# Fitting a nanobody to the F14–K23 loop of a PemK/MazF-family toxin

The target is a bacterial toxin of the PemK/MazF family, whose well-studied members cut RNA. The binder is a nanobody, with three variable loops (CDR1 to CDR3) on a framework. Residues are numbered sequentially along each chain, not by an antibody scheme.

Target sequence: MITFNKGDVILIPFPFTDLSATKQRPAVIISSDQFNNNHKDIIVMAITSQVPSQIPEDEYLLSSADMKTSGLPRKSVIKLGKVVTMNQSLIIKKLGKIPNNTVTSILNQFNVSIVRHQPVP

Starting binder: QVQLQESGGGLVQAGGSLRLSCAASAANFDDLGMGWYRQAPGKERAAAAAAFTSSITRAADSVKGRFTISRDNAKNTVYLQMNSLKPEDTAVYYCAAESVSDYDYLYWGQGTQVTVSS

Predicted structure:
Amino acid sequence: MITFNKGDVILIPFPFTDLSATKQRPAVIISSDQFNNNHKDIIVMAITSQVPSQIPEDEYLLSSADMKTSGLPRKSVIKLGKVVTMNQSLIIKKLGKIPNNTVTSILNQFNVSIVRHQPVP
Amino acid sequence: QVQLQESGGGLVQAGGSLRLSCAASAANFDDLGMGWYRQAPGKERAAAAAAFTSSITRAADSVKGRFTISRDNAKNTVYLQMNSLKPEDTAVYYCAAESVSDYDYLYWGQGTQVTVSS
Repeated sequence: MITFNKGDVILIPFPFTDLSATKQRPAVIISSDQFNNNHKDIIVMAITSQVPSQIPEDEYLLSSADMKTSGLPRKSVIKLGKVVTMNQSLIIKKLGKIPNNTVTSILNQFNVSIVRHQPVP
Repeated sequence: QVQLQESGGGLVQAGGSLRLSCAASAANFDDLGMGWYRQAPGKERAAAAAAFTSSITRAADSVKGRFTISRDNAKNTVYLQMNSLKPEDTAVYYCAAESVSDYDYLYWGQGTQVTVSS
């Protein structure tokens, strides 16, 4: 039996559509272990290998240290605006994990850049 | 690199059954999202079913309860069991595979014809 924790990098199916039934994408679990244990759903942020030349404020570039434990095959960014609630039973597999301090940084950037959008002084 | 070969298509009367097979040549078959798409004459290609594991599967509403997708990772093969076939199920059926390592790379078979006569 596999348990899923905050910071886990997981593989999930994309929504089933007429054009796309087979897509699977990596994501990072951002919901707390207590939330995950008390609900059928988890909350995740999407991950992509489409890394822009300049990283926008709504993306987070995974460092070499982050990548080392993540199980991701290529340099990747977390899309902070692609927050998804999904049923845990749809997790295809765990790829790896990112460090807890990186998850904290991701959530701080999400709060500052997306939720509050506070201007630079 | 992934290569896909469908088999099992043919002509069948309405109410009948067919089983499609798709053999994949892939080093990492277990990591692939596998599926079946179909294209009826004059229509756009549409997803019929997908299997990510032996237990995580999806089916279009139009075939739910009639079509069952399954996969055998030991044989690098995915199956589509089609029951209670209707003339509107007439289409070319394509096996598809999507790799995690490429994120956006999608592989297609050549297709197999299914014709359901009334």

The site centers on the target loop from F14 to K23. Beside it lie strand residues L11, P13, Q24, I92 and K93, helix residues S89 and L90, and loop residues R74 and I91. It is a mixed surface, with greasy patches next to polar groups and the positive charges of K23, R74 and K93.

Every structure and every outcome below comes from modelling; none has been checked at the bench. Each mutant is compared with the working design, the best binder so far.

## 1. I56->V and E98->T

I56, in CDR2, packs on target L90 and I92. E98, in CDR3, reaches T22 and the K23 backbone through its side chain, while its own backbone hydrogen-bonds to Q24.

Assessed with both substitutions, the binder is predicted to outperform the starting design. V56 keeps both greasy contacts, and T98 still hydrogen-bonds to T22 and packs on T22 and K23. Binder residues Y37, L106 and W108 now pack on L19, though A47 loses its backbone hydrogen bond with D18. A small polar threonine evidently suffices beside T22, but the two changes can't be separated. Both carry forward.

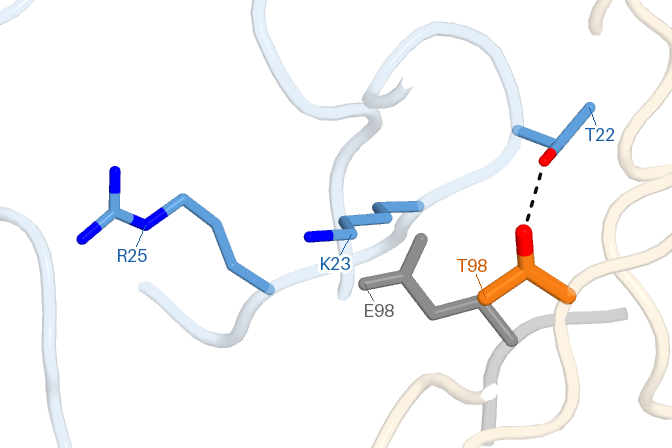
E98->T in close-up, with the old side chain in gray, the new one in orange and target residues T22, K23 and R25 in blue. Here and below, any dashes link polar atoms that lie close in one sampled model; the text goes by what most predictions agree on, which may be fewer bonds.

## 2. T57->L and L106->V

T57, in CDR2, sits just within reach of target L90. L106, in CDR3, packs on L19.

Given these substitutions, the model expects binding to be greatly diminished. Neither new side chain holds a steady contact, and Y37 and W108 also let go of L19. Valine is shorter than leucine, so it may fall short of L19, though T57->L could share the blame. The working design stays as it was.

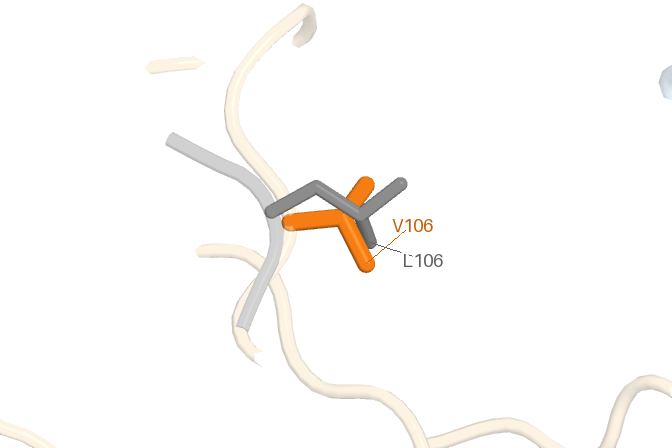
L106->V in close-up, with the old binder laid onto the new pose and no target residue close enough to be drawn.

## 3. V56->I and T98->G

V56 packs on L90 and I92; T98 hydrogen-bonds to T22 and packs on T22 and K23.

The binder bearing this pair is predicted to stick to the target far worse than the working design. I56 makes the same contacts as V56. G98 has no side chain to offer T22, only a backbone hydrogen bond to Q24, and L106 comes off L19. The missing threonine side chain is the likelier culprit, but the pair doesn't prove it. Neither change is kept.

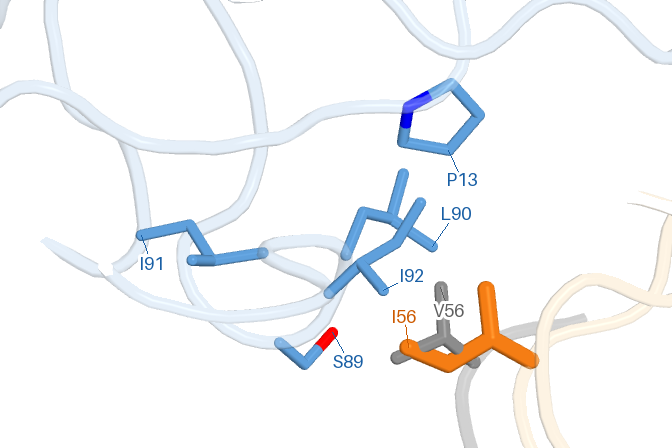
V56->I in close-up, near target residues P13, S89, L90, I91 and I92.

## 4. G33->N and G35->A

Both glycines are in CDR1. G33 lies close to target T22 and Q24, and G35 close to T22, with only slight contact.

Introduce both substitutions and what you get is a steep predicted decline in binding. The model no longer settles on a placement for the binder, so there are no new contacts to read. Added side chains may crowd this tight spot. Both glycines stay.

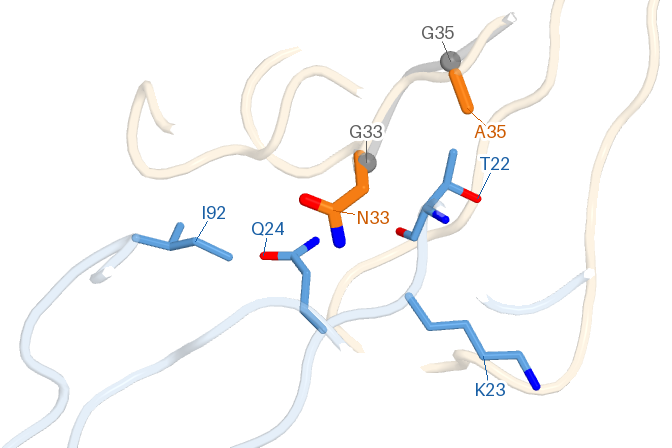
G33->N and G35->A, with the variant laid onto the earlier design's pose, near target residues T22, K23, Q24 and I92.

## 5. F52->L and L106->I

F52, in CDR2, packs on P13, T22, Q24 and I92 of the target. L106 packs on L19.

Assessed with this pair, the binder is predicted to underperform the working design by a wide margin, again without a dependable pose. Leucine is smaller than phenylalanine and lacks its flat ring, which may leave the four-residue contact underfilled. L106->I could contribute too. The working design is unchanged.

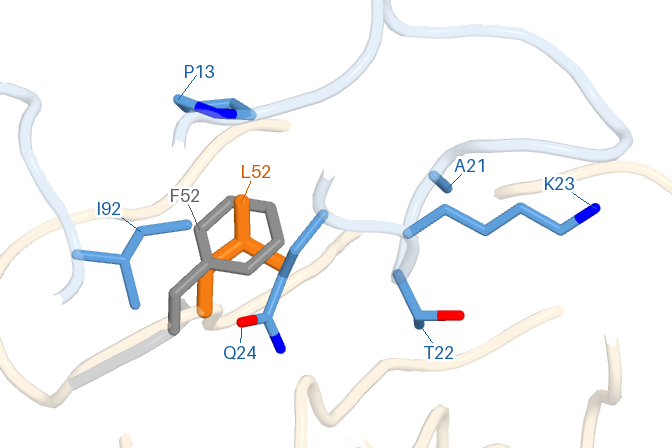
F52->L in close-up, near target residues P13, A21, T22, K23, Q24 and I92.

## 6. Y103->P

Y103, in CDR3, packs on target R74. It is the only residue changed here.

Given this substitution, the model expects improved binding. P103 gives up R74 and lies only loosely near K23, while V100 now also packs on Q24. The contacts alone hardly explain the gain; proline's rigidity may help hold the loop in shape. P103 joins the working design.

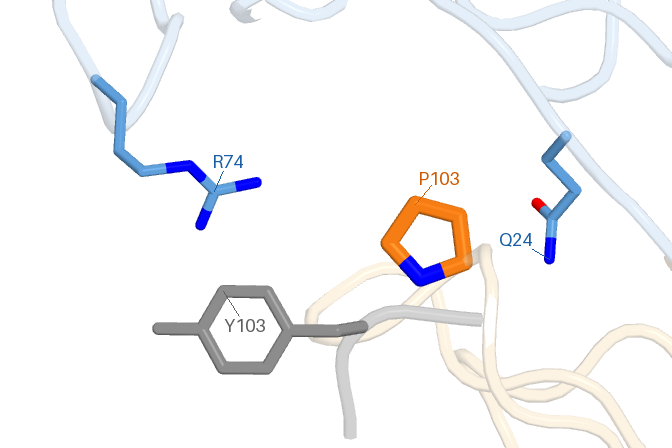
Y103->P in close-up, near target residues Q24 and R74.

## 7. Y105->R and L106->Y

Y105, in CDR3, has no steady contact with the target. Its neighbor L106 packs on L19.

The binder bearing both substitutions is predicted to stick to the target better than the working design. R105 still touches nothing steadily. Y106 packs on K23, and its side chain hydrogen-bonds to the backbone of L19 and A21. A47 regains a backbone hydrogen bond to D18, while Y37 and W108 leave L19. Tyrosine's mix of ring and hydroxyl suits this stretch and probably drives the gain, though R105 isn't tested alone. Both substitutions are kept.

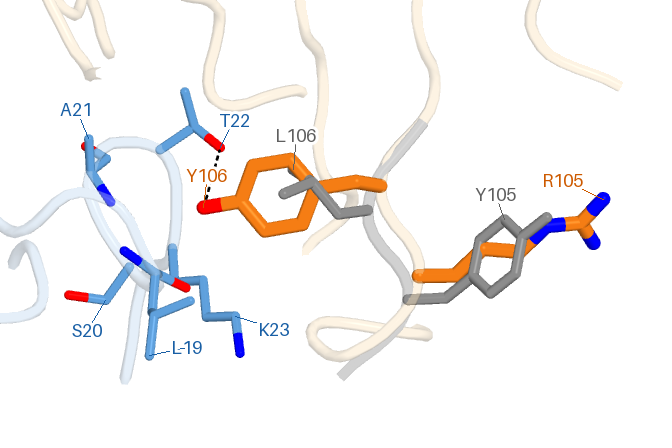
L106->Y and Y105->R in close-up, near target residues L19, S20, A21, T22 and K23.

## 8. T53->L and Y106->E

T53, in CDR2, only grazes target I92. Y106 packs on K23 and hydrogen-bonds to the backbone of L19 and A21.

Introduce this pair and what you get is a large predicted decline in binding, with no reliable pose. Glutamate's negative charge might have been expected to suit K23, but it brings no aromatic ring. Losing that ring is a plausible cause, with T53->L a possible accomplice. Y106 and T53 remain.

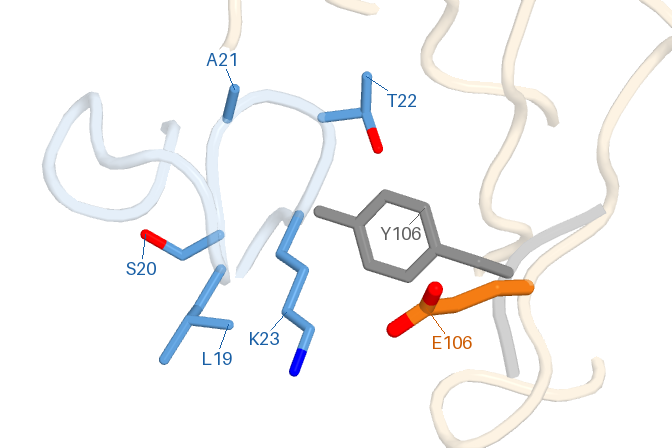
Y106->E, with the variant laid onto the earlier design's pose, near target residues L19, S20, A21, T22 and K23.

## 9. P103->Y

P103 sits loosely near target K23. This single substitution restores the starting design's tyrosine, now with R105 and Y106 alongside.

Assessed with P103->Y, the binder is predicted to underperform the working design. Y103 makes only slight contact with K23 and Q50, so the extra bulk buys little. The proline is again preferred, and it stays.

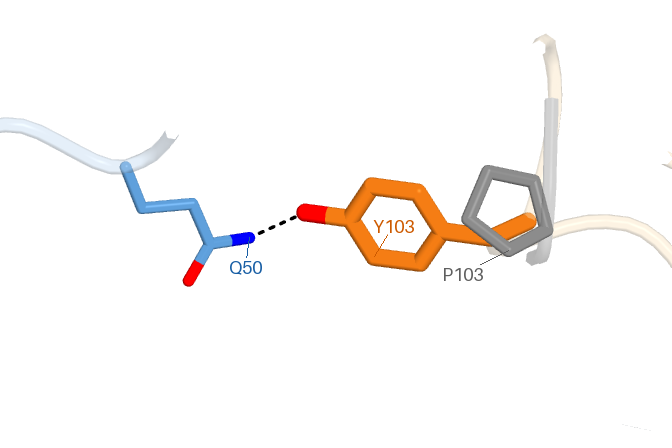
P103->Y in close-up, near target residue Q50.

## 10. A59->Y and P103->N

A59, in CDR2, lies at the edge of target F16, and P103 lies near K23.

Given these substitutions, the model expects much weaker binding. Y59 gains no firm hold on F16. The N103 side chain does hydrogen-bond to the Q24 backbone, but A47 loses its backbone hydrogen bond to D18. One new polar contact evidently doesn't make up for the rest, and the contacts don't show which change costs more. Both are dropped.

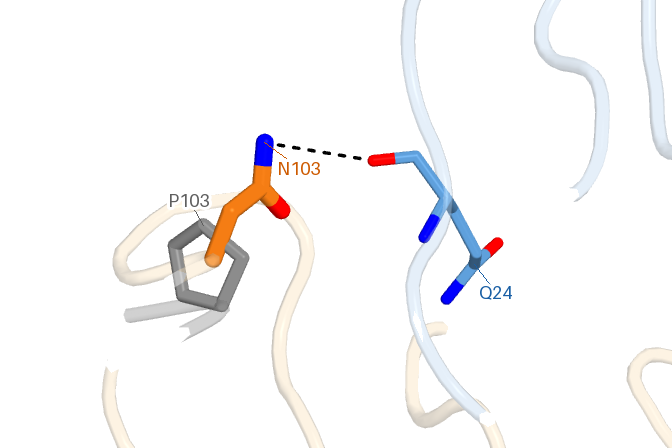
P103->N in close-up, near target residue Q24.

## 11. R58->L and T98->Q

R58, in CDR2, packs on target F16, and its side chain hydrogen-bonds to the F14 backbone. The T98 side chain hydrogen-bonds to both the side chain and the backbone of T22.

The binder bearing this pair is predicted to stick to the target far worse than the working design. L58 packs on P13 and F16 but can't hydrogen-bond. Q98 holds T22 and the K23 backbone, yet Y37 and A47 lose their contacts with D18. The loss of arginine's polar end may matter, but the longer side chain at 98 may too. R58 and T98 stay.

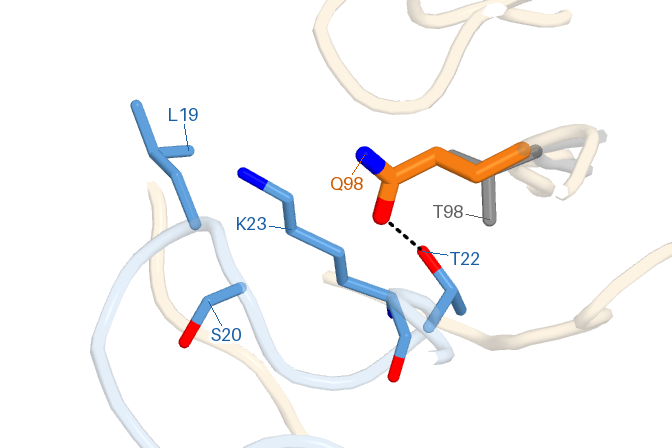
T98->Q in close-up, near target residues L19, S20, T22 and K23.

## 12. D31->N and R58->E

D31, in CDR1, forms a salt bridge with target K93 and a backbone hydrogen bond to Q24. R58 holds F14 and F16 as before.

Introduce both substitutions and what you get is a severe predicted decline in binding. N31 keeps a hydrogen bond to K93 but, being uncharged, not the salt bridge. E58 still packs on F16 but loses the link to F14. Either loss could weigh heavily. The working design keeps D31 and R58.

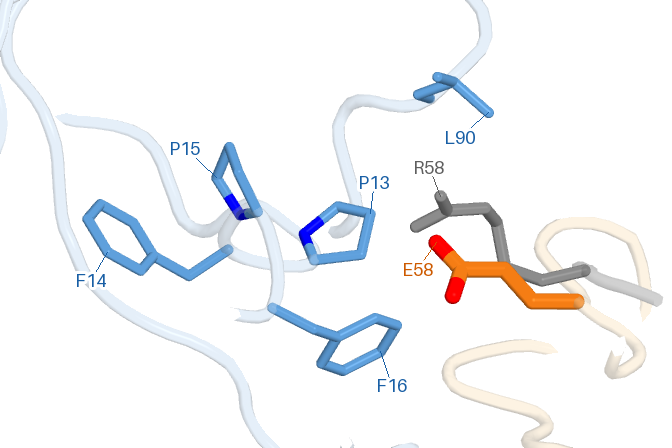
R58->E in close-up, near target residues P13, F14, P15, F16 and L90.

## 13. G35->N and R58->T

G35 lies close to target T22, and R58 bridges F14 and F16.

Assessed with this pair, the binder is predicted to underperform the working design badly, with no settled pose. Asparagine adds bulk where glycine has none, and threonine is too short to replace arginine's reach. Either could be responsible. Neither is adopted.

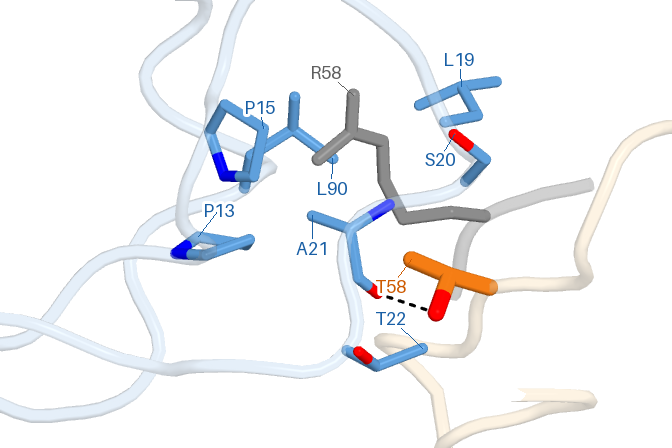
R58->T in close-up, near target residues P13, P15, L19, S20, A21, T22 and L90.

## 14. L32->I and A97->D

L32, in CDR1, skims target Q24. A97, in CDR3, skims T22.

Given these substitutions, the model expects sharply diminished binding and finds no trustworthy placement. Aspartate adds size and negative charge where a small neutral residue sat, so it is the more suspect of the two, though nothing isolates it. L32 and A97 stay.

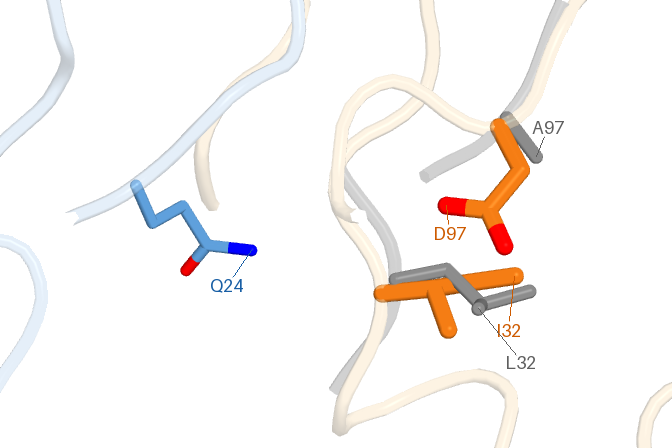
L32->I and A97->D, with the variant laid onto the earlier design's pose, near target residue Q24.

## 15. F52->L and P103->Y

F52 packs on P13, T22, Q24 and I92 of the target; P103 sits near K23.

The binder bearing both substitutions is predicted to stick to the target far worse than the working design, and its pose is unreliable. P103->Y alone costs less than this, so the smaller leucine at 52 probably adds a penalty of its own. F52 and P103 are retained.

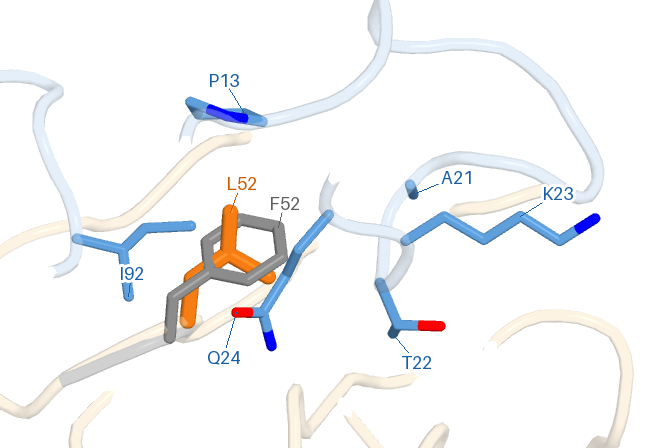
F52->L in close-up, near target residues P13, A21, T22, K23, Q24 and I92.

## 16. G33->R and F52->I

G33 lies against target T22 and Q24, and F52 fills its usual four-residue contact.

Introduce this pair and what you get is a drastic predicted decline in binding, with no clear pose. Arginine is far bulkier than glycine, and isoleucine lacks the aromatic ring; either may be at fault. The working design holds.

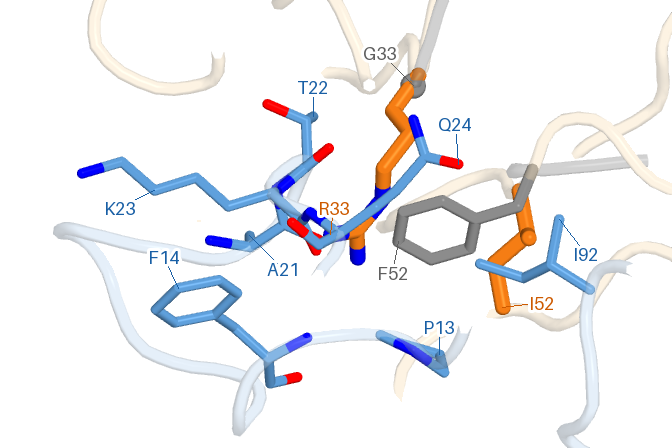
F52->I and G33->R, with the variant laid onto the earlier design's pose, near target residues P13, F14, A21, T22, K23, Q24 and I92.

## 17. F52->Q and V100->N

F52 packs on P13, T22, Q24 and I92. V100, in CDR3, packs on L11.

Assessed with both substitutions, the binder is predicted to fall far behind the working design. Yet Q52 touches the same four residues and adds hydrogen bonds to Q24 and to the backbone of A21 and T22. N100 trades L11 for a hydrogen bond to Q24. Meanwhile D31 loses its backbone bond to Q24, and V56 loses I92. Polar groups probably pay a price on these greasy patches that the new hydrogen bonds don't repay. Both substitutions are rejected.

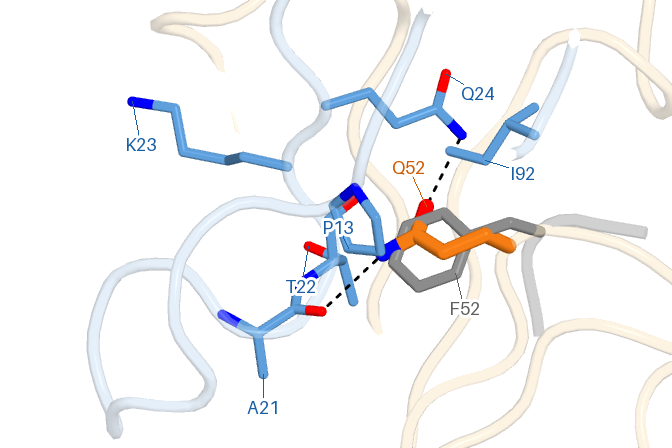
F52->Q in close-up, near target residues P13, A21, T22, K23, Q24 and I92.

## The best design

The overall best is the mutant from section 7, which carries I56->V, E98->T, Y103->P, Y105->R and L106->Y. It is predicted to bind far better than the starting design, and its modelled interface earns moderate confidence.

Final binder: QVQLQESGGGLVQAGGSLRLSCAASAANFDDLGMGWYRQAPGKERAAAAAAFTSSVTRAADSVKGRFTISRDNAKNTVYLQMNSLKPEDTAVYYCAATSVSDPDRYYWGQGTQVTVSS

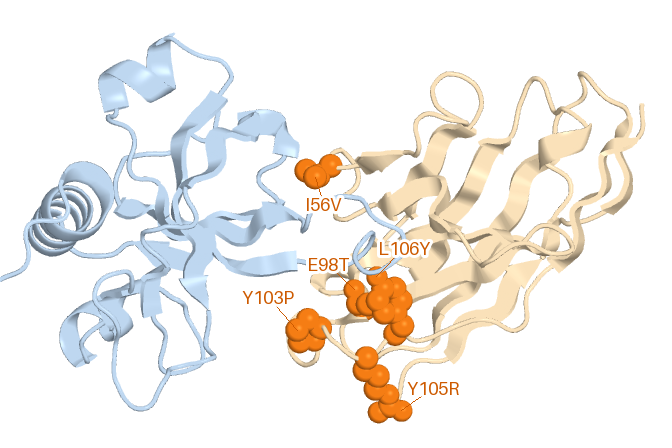
The whole final complex, with the target in pale blue, the binder in pale orange and the side chains that differ from the start as orange spheres.

## What this target wants from a binder

The predictions favor an aromatic anchor at 52: phenylalanine packs on P13, T22, Q24 and I92, and leucine, isoleucine and glutamine all appear in mutants that fall far behind. Nearby, a small greasy residue at 56 covers L90 and I92. Valine is in the best design, but isoleucine makes the same contacts and is never tested alone. V100 adds a greasy contact with L11.

Around the target loop, the predictions favor tyrosine at 106, which combines a ring over K23 with hydrogen bonds to the backbone. Leucine serves less well there, while valine, isoleucine and glutamate occur only in poor pairs. Threonine at 98 suits T22. Arginine at 58 joins F14 and F16, and leucine, glutamate and threonine all fail to replace it, always in company with another change. Aspartate at 31 answers the positive charge of K93, and D104 does the same for K23.

The clearest single-residue lesson is at 103, where proline beats tyrosine in two separate backgrounds.

What to avoid is bulk at G33 and G35, probably charge at A97, and polar swaps on the greasy contacts, even when they add hydrogen bonds. Most of these warnings come from paired substitutions, so they are best treated as leads to test one at a time.